Student: How does a binder grip a site made mostly of loops, where greasy side chains lie among charges and exposed backbone?

Tutor: It must cover the greasy parts while giving polar groups partners. Our target is a Pontibacillus competence protein, and our binder has 65 residues. All structures and binding effects here come from computation, not measurement.

Student: The target sequence is: MGEEIREDYIINANTMGVFSNLHPTRLSKILEPNRVIYCTKTPKQIISESCLTGGSTFVGRQLAMEKILQTKSKLPIPVNPSEGTFMFPTMSPRNMYCGWISFYHVKQYEENKGEGGSKVVFTDESIMDIATSGYSIKRQMQLTGLAIATFSRPLYLKS

The starting binder, our first template, is: KKLVESKTVTQAELEKIMLELVKKGYLAGRGDDPDANLEDAEENYVIVYYNPETGLWRYDIYEND

Backbone model:
């Protein structure tokens, strides 16, 4: 029941996902536990501004992840790693329909057999249908898990 | 790339078309978004424009030759 419209949105610990909204002015649909927020910014703008609020650019974090994960494709972004906020893209960030999903808010996911796409169940039990295949979501969860593990590696293991 | 289709549609019609195209692997972008430069993409793509005077959308589909 909780719908609201914002001119700005900063990704935070309650953010489950940020998705594109096909609307002339409300360009993003954001899911938080038991509420929906619409924003006049695109998903790309939201994650970029959220990174800047945290002290570095989206591109800088993307390059860091590229180096850590040794891949250039569909990189997860540590928006606020100290609070457990790691966002992964559902498809190419060049696509307006690229959504950003918070790793620790994913309860489960499954692919839709035969038609493509997938279903994501968040920790509040809400369900989001994603155009991306379940294989792709599985890959993104695995990649993000690796990023988290690498980001949290104790100093004595780095030598 | 080659423009293969350009149509004016309602938002409801566009939502269905965009879902089908994205599932087929098309990139999608808004024509008024400075970050939506898809001209160098290897993928087929669709660009959408909203016309506030009519309340309708236009989509332009570009495909590899």
């Amino acid at each position: 029941m909780g719908e609201e419209i914002r001119e700005d949105y900063i990704i935070n610990a309650n953010t489950m996902g940020v998705f594109s909204n096909l609307h002339p002015t409300r360009l993003s649909k954001i899911l938080e536990p038991n509420r929906v927020i619409y924003c006049t910014k695109t998903p790309k703008q939201i994650i970029s501004e959220s990174c800047l609020t945290g002290g570095s650019t989206f591109v800088g974090r993307q390059l860091a992840m590229e180096k850590i994960l040794q891949t250039k494709s569909k990189l997860p972004i540590p928006v606020n790693p100290s609070e457990g906020t790691f966002m992964f893209p559902t498809m190419s960030p060049r696509n307006m329909y690229c959504g950003w999903i918070s790793f620790y808010h994913v309860k489960q996911y499954e692919e839709n057999k035969g038609e493509g796409g997938s279903k994501v169940v968040f920790t509040d039990e809400s369900i989001m249908d994603i155009a991306t295949s379940g294989y792709s979501i599985k890959r993104q969860m695995q990649l993000t898990g690796l990023a988290i593990a690498t980001f949290s590696r104790p100093l004595y293991l780095k030598s | 790339k080659k423009l293969v289709e350009s149509k004016t549609v309602t938002q409801a019609e566009l939502e269905k078309i965009m879902l089908e195209l994205v599932k087929k692997g098309y990139l999608a972008g808004r024509g008024d978004d400075p970050d939506a430069n898809l001209e160098d993409a290897e993928e087929n793509y669709v660009i959408v424009y909203y016309n506030p005077e009519t309340g309708l959308w236009r989509y332009d589909i570009y495909e590899n030759d």

Binder strand residue Val48 grazes target Met96. Predict the consequence of Val48 to Asn.

Tutor: Probably much weaker engagement. Asn also grazes Met96, so that contact explains little. Losing a hydrophobic, strand-favoring residue may unsettle the binder's fold.

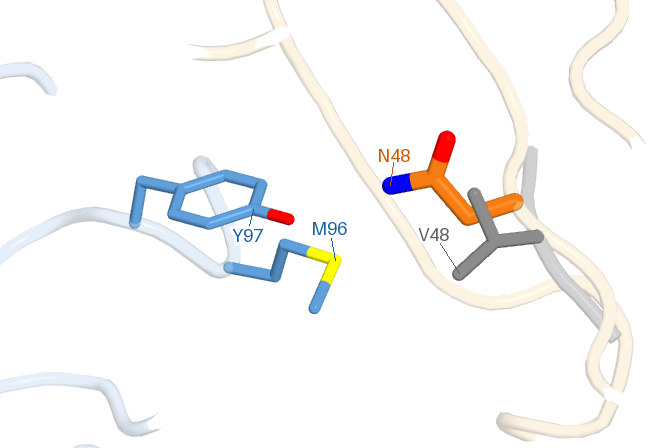
Val48 to Asn near target Met96 and Tyr97, with the old side chain gray, the new orange and target residues blue. These views use one predicted model apiece and draw its polar contacts as dashes; the text follows the consensus of the predictions, so the two can differ.

Student: Binder Glu15, in the helix, rests against target Leu22. How would Glu15 to Leu change engagement?

Tutor: It is predicted to weaken it greatly. The mutant has no reliable docked arrangement, so I can only suspect that this position needs a polar group.

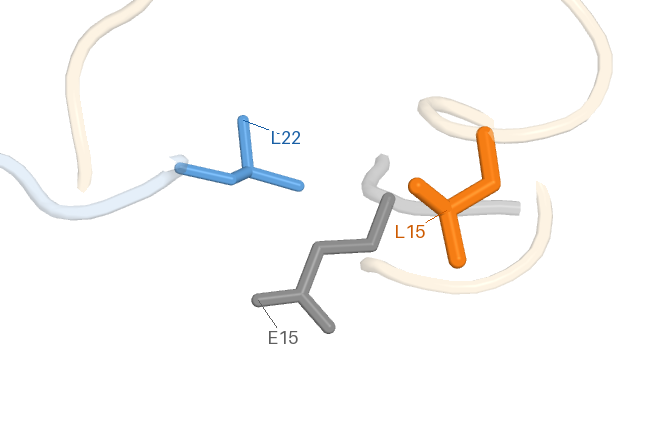
Glu15 to Leu, with target Leu22.

Student: Binder loop residue Gly31 makes no lasting target contact. What consequence does Gly31 to Ala have?

Tutor: Predicted binding becomes stronger, and this becomes the template. Ala makes no lasting contact either, and binder Arg30 loses its hydrogen bond to target Asn21. Perhaps Ala helps by stiffening the loop.

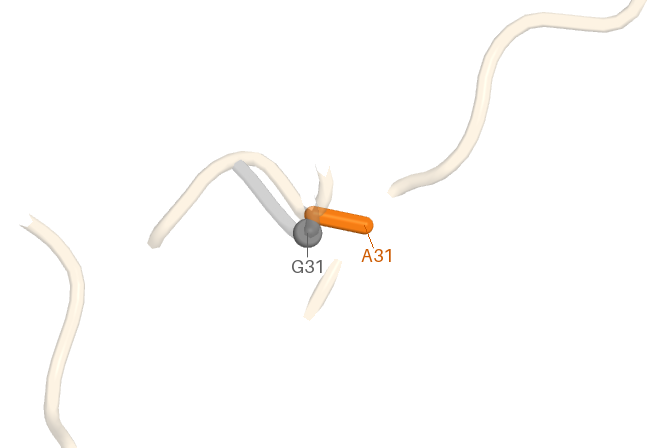
Gly31 to Ala, with no target residue close enough to draw.

Student: Binder Leu14 lies against target Leu22. Should I order Leu14 to Ala, expecting better binding, or worse?

Tutor: Better, by prediction, so the edit stays. Ala only brushes Leu22. Binder Leu19 replaces Val22 against target Tyr97, and binder Lys23 reaches target Gly116. Less bulk may let the helix settle differently.

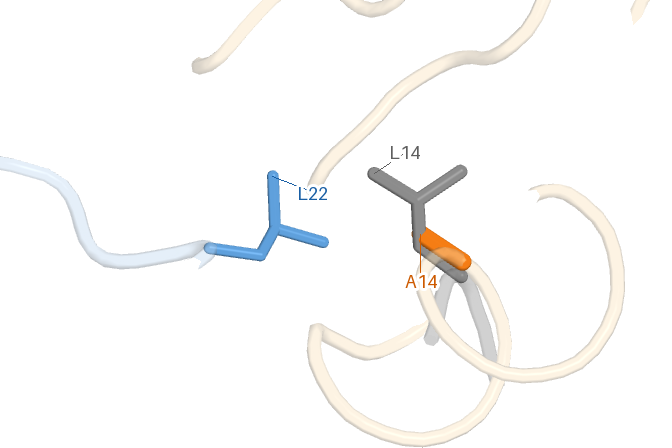
Leu14 to Ala, with target Leu22.

Student: Binder loop residue Leu38 leans on target Arg94. Is Leu38 to Ile harmful or helpful?

Tutor: Neither; the prediction is roughly neutral, and Leu stays. Ile hardly reaches Arg94, suggesting that Leu's contact contributes little.

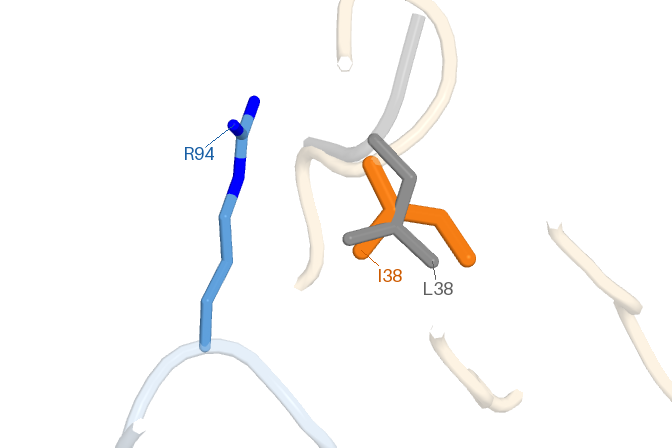
Leu38 to Ile, with target Arg94.

Student: Binder strand residue Trp57 covers target Leu22, His23 and Pro24. Predict the consequence of Trp57 to Thr.

Tutor: Probably no change in engagement, so Trp remains. Thr loses those contacts, and binder Gln11 its hydrogen bond to Leu22. New packing may compensate: binder Glu15 on target Tyr97, and binder Met18 on Leu22.

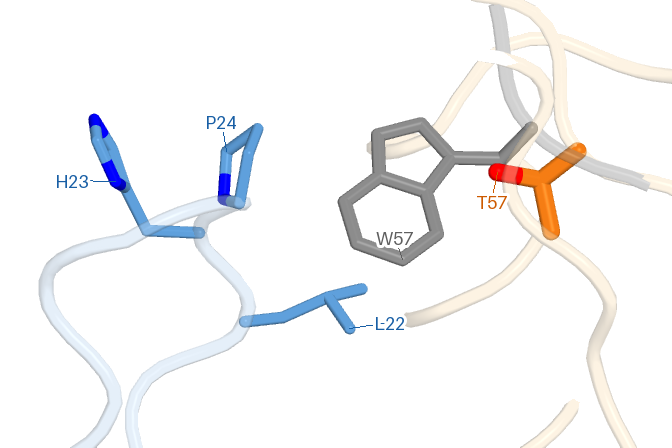
Trp57 to Thr, with target Leu22, His23 and Pro24.

Student: Binder Val22 touches target Met91, and binder Leu38 touches target Arg94. How would Val22 to Ala with Leu38 to Ala change engagement?

Tutor: The pair weakens modelled engagement. Ala22 meets target Tyr97 instead, and Ala38 scarcely reaches Arg94. Lost hydrophobic cover may outweigh a new salt bridge from binder Asp35 to target Lys44, but I cannot blame either edit alone.

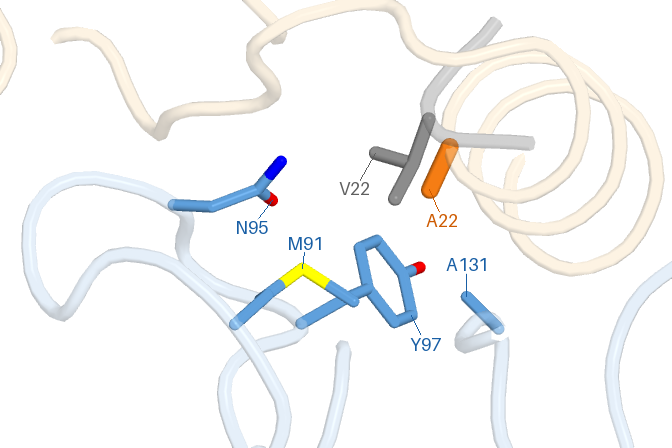
Val22 to Ala, with target Met91, Asn95, Tyr97 and Ala131.

Student: Binder Asn37 hydrogen-bonds through its backbone to target Arg94, which binder Ala41 skims. What follows from Asn37 to Asp with Ala41 to Glu?

Tutor: Expected binding is about unchanged, so neither is kept. Asp37 retains the bond and adds a salt bridge to Arg94, while Glu41 makes no lasting contact. Binder Glu39 gains a backbone bond to Arg94, but binder Ala28 loses one to target Asn95. These shifts may cancel.

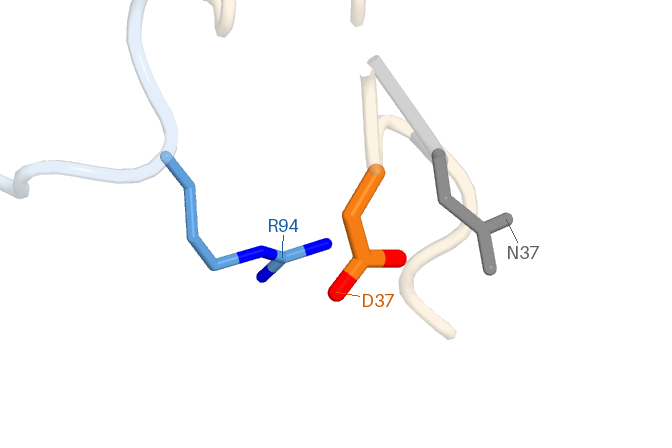
Asn37 to Asp, with target Arg94.

Student: Binder Leu19 contacts target Tyr97. Binder Arg30 lies on target Met96 and hydrogen-bonds to target His23's backbone. Would Leu19 to Met with Arg30 to Trp bind better or worse?

Tutor: Worse; predicted binding drops. Met19 adds target Ala131, and Trp30 spreads over target Pro24, Leu27 and Met96. However, the His23 bond disappears and binder Trp57 leaves Pro24. Extra packing may not repay those losses, though the edits' effects are inseparable.

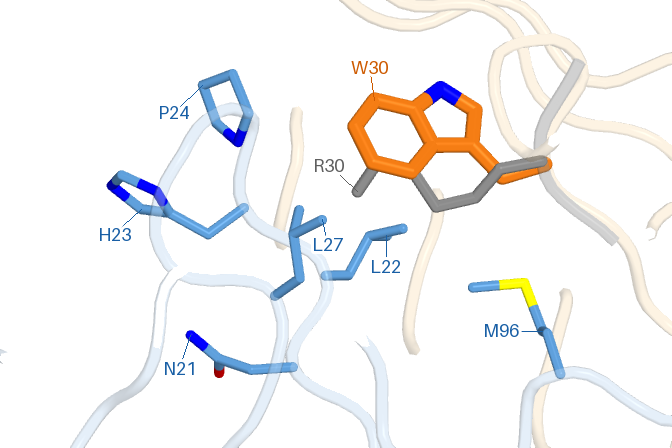
Arg30 to Trp, with target Asn21, Leu22, His23, Pro24, Leu27 and Met96.

Student: Binder strand residue Tyr50 sits against target Pro24. Is Tyr50 to Gln harmful or helpful?

Tutor: Roughly neutral in the prediction, so Tyr stays. Gln still touches Pro24, suggesting that a ring is optional.

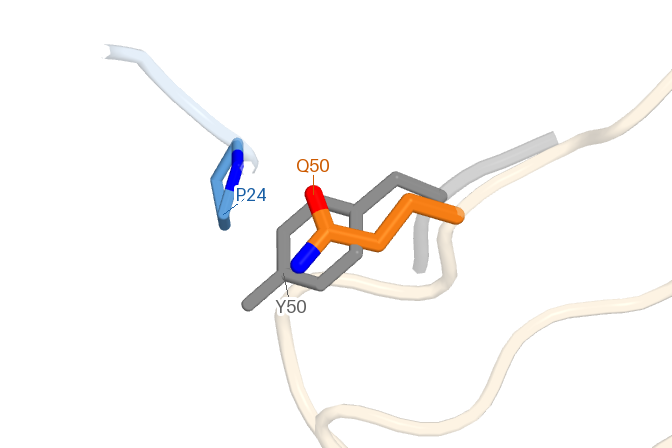
Tyr50 to Gln, with target Pro24.

Student: Binder strand residue Leu27 lightly touches target Asn95. Predict the consequence of Leu27 to Pro.

Tutor: Probably no change, and the template stands. Pro brushes Asn95 too, but binder Tyr26 loses its backbone bond there. New packing, binder Val22 on target Tyr97 and binder Val48 on target Met96, may offset that.

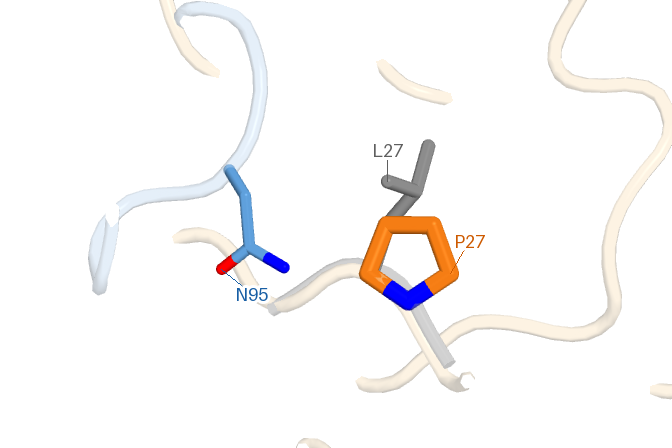
Leu27 to Pro, with target Asn95.

Student: Binder helix residue Ile17 has no lasting target contact, while binder Leu38 meets target Arg94. How would Ile17 to Val with Leu38 to Phe change engagement?

Tutor: They strengthen predicted engagement, and both enter the template. Val17 stays off the target, Phe38 lies against Arg94, and binder Asp35 gains a salt bridge to target Lys44. An aromatic face suits arginine's flat, charged end, but neither edit can claim the gain alone.

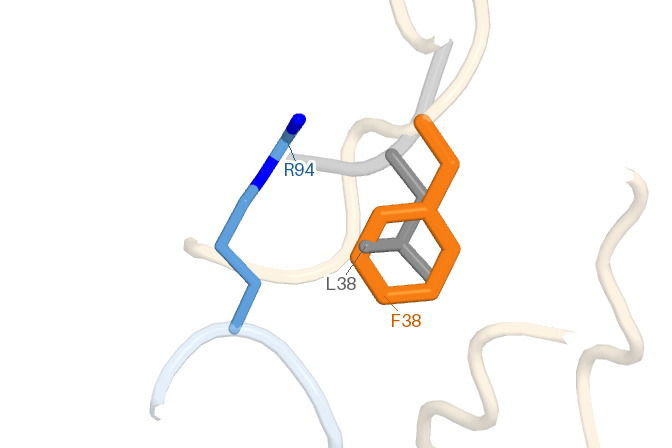
Leu38 to Phe, with target Arg94.

Student: Binder Lys2 makes no lasting contact. Binder Glu15 now touches target Leu22 and Tyr97, hydrogen-bonding to the latter. What consequence does Lys2 to Arg with Glu15 to Asn have?

Tutor: Essentially none for computed binding; neither is adopted. Arg2 stays off the target. Asn15 loses the Tyr97 packing but keeps the hydrogen bond and Leu22 contact, which may suffice.

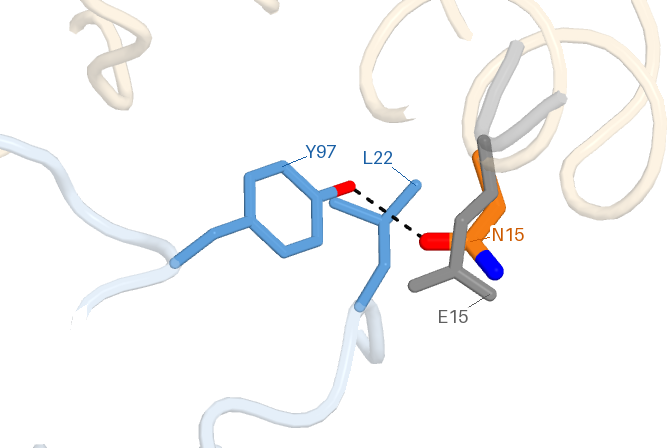
Glu15 to Asn, with target Leu22 and Tyr97.

Student: Binder Ala14 grazes target Leu22, beside that same Glu15. Is Ala14 to Pro with Glu15 to Asp better or worse?

Tutor: Worse, according to the prediction. Pro14 presses on Leu22, and Asp15 keeps the same contacts as Asn did. Proline may disturb the helix, and Asp favors helices less than Glu, so either could contribute.

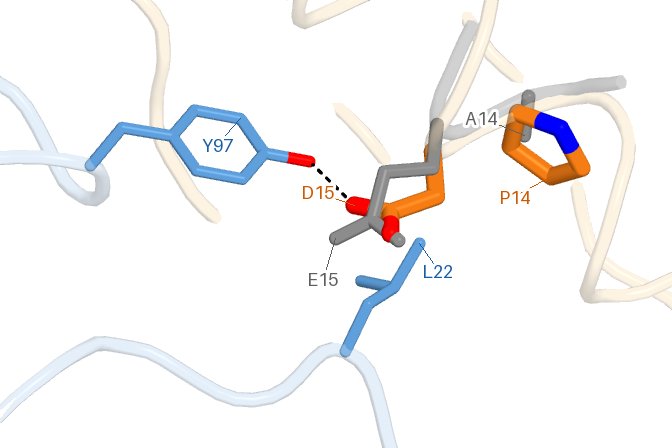
Ala14 to Pro and Glu15 to Asp, with target Leu22 and Tyr97.

Student: Binder helix residue Glu20 has no lasting target contact. Is Glu20 to Lys harmful or helpful?

Tutor: Neither is predicted, so Glu stays. Lys also makes no lasting contact, probably explaining why the charge reversal is tolerated.

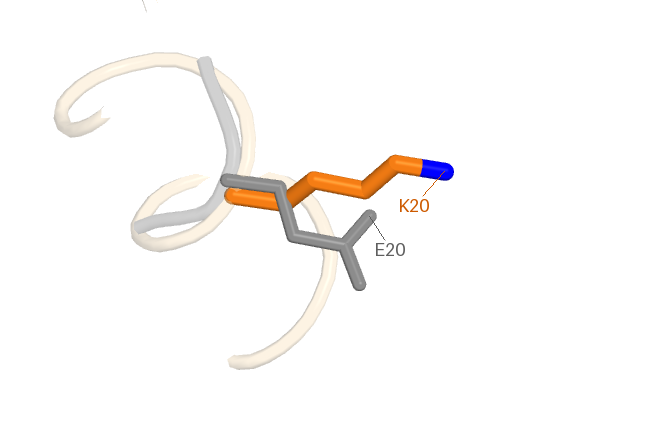
Glu20 to Lys, with no target residue close enough to draw.

Student: Binder Val22 now nestles against target Met91 and Asn95. Predict the consequence of Val22 to Glu.

Tutor: Probably much weaker engagement. Glu touches only Met91, while binder Glu15 loses its hydrogen bond to target Tyr97 and binder Leu19 its packing there. A charge in this greasy patch may dislodge the helix.

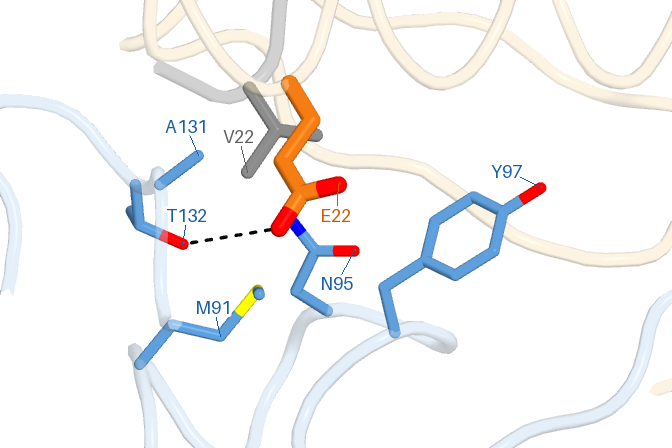
Val22 to Glu, with target Met91, Asn95, Tyr97, Ala131 and Thr132.

Student: Which design comes out best?

Tutor: The template carrying Leu14 to Ala, Ile17 to Val, Gly31 to Ala and Leu38 to Phe. It is predicted to bind far better than the start, with a confidently modelled interface.

Its sequence is: KKLVESKTVTQAEAEKVMLELVKKGYLAGRADDPDANFEDAEENYVIVYYNPETGLWRYDIYEND

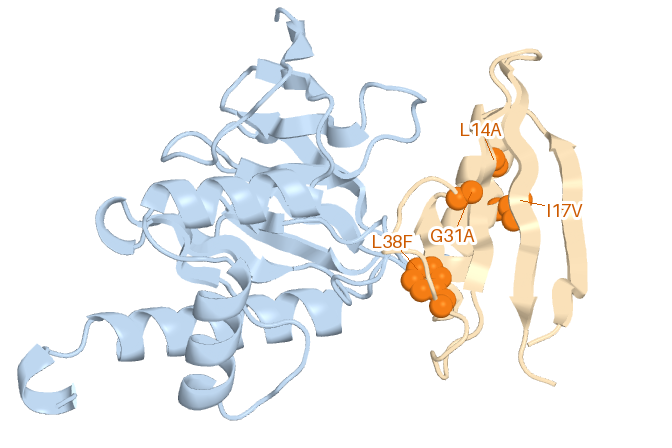
The final complex, with the target pale blue, the binder pale orange and the changed side chains as orange spheres.

Student: What does this target want from a binder?

Tutor: The predictions favor a helix with hydrophobic Met18 and Leu19 against target Tyr97, Val22 against target Met91, a small Ala14, and a polar residue at 15 that can hydrogen-bond to Tyr97.

Backbone pairing also carries the modelled interface: binder Ala28 bonds to target Asn95 and Met96, while binder Gln11 and Arg30 bond to the backbone of target Leu22 and His23. Binder Phe38 and Asp40 give target Arg94 a ring and a counter-charge, and binder Asp35 pairs with target Lys44.

The predictions also favor Ala31 and Val48, while binder positions 20, 27, 50 and 57 each tolerate a substitute. They argue against Leu15, Glu22 and Asn48 and, less certainly because these come in pairs, against Pro14, Ala22 and Trp30.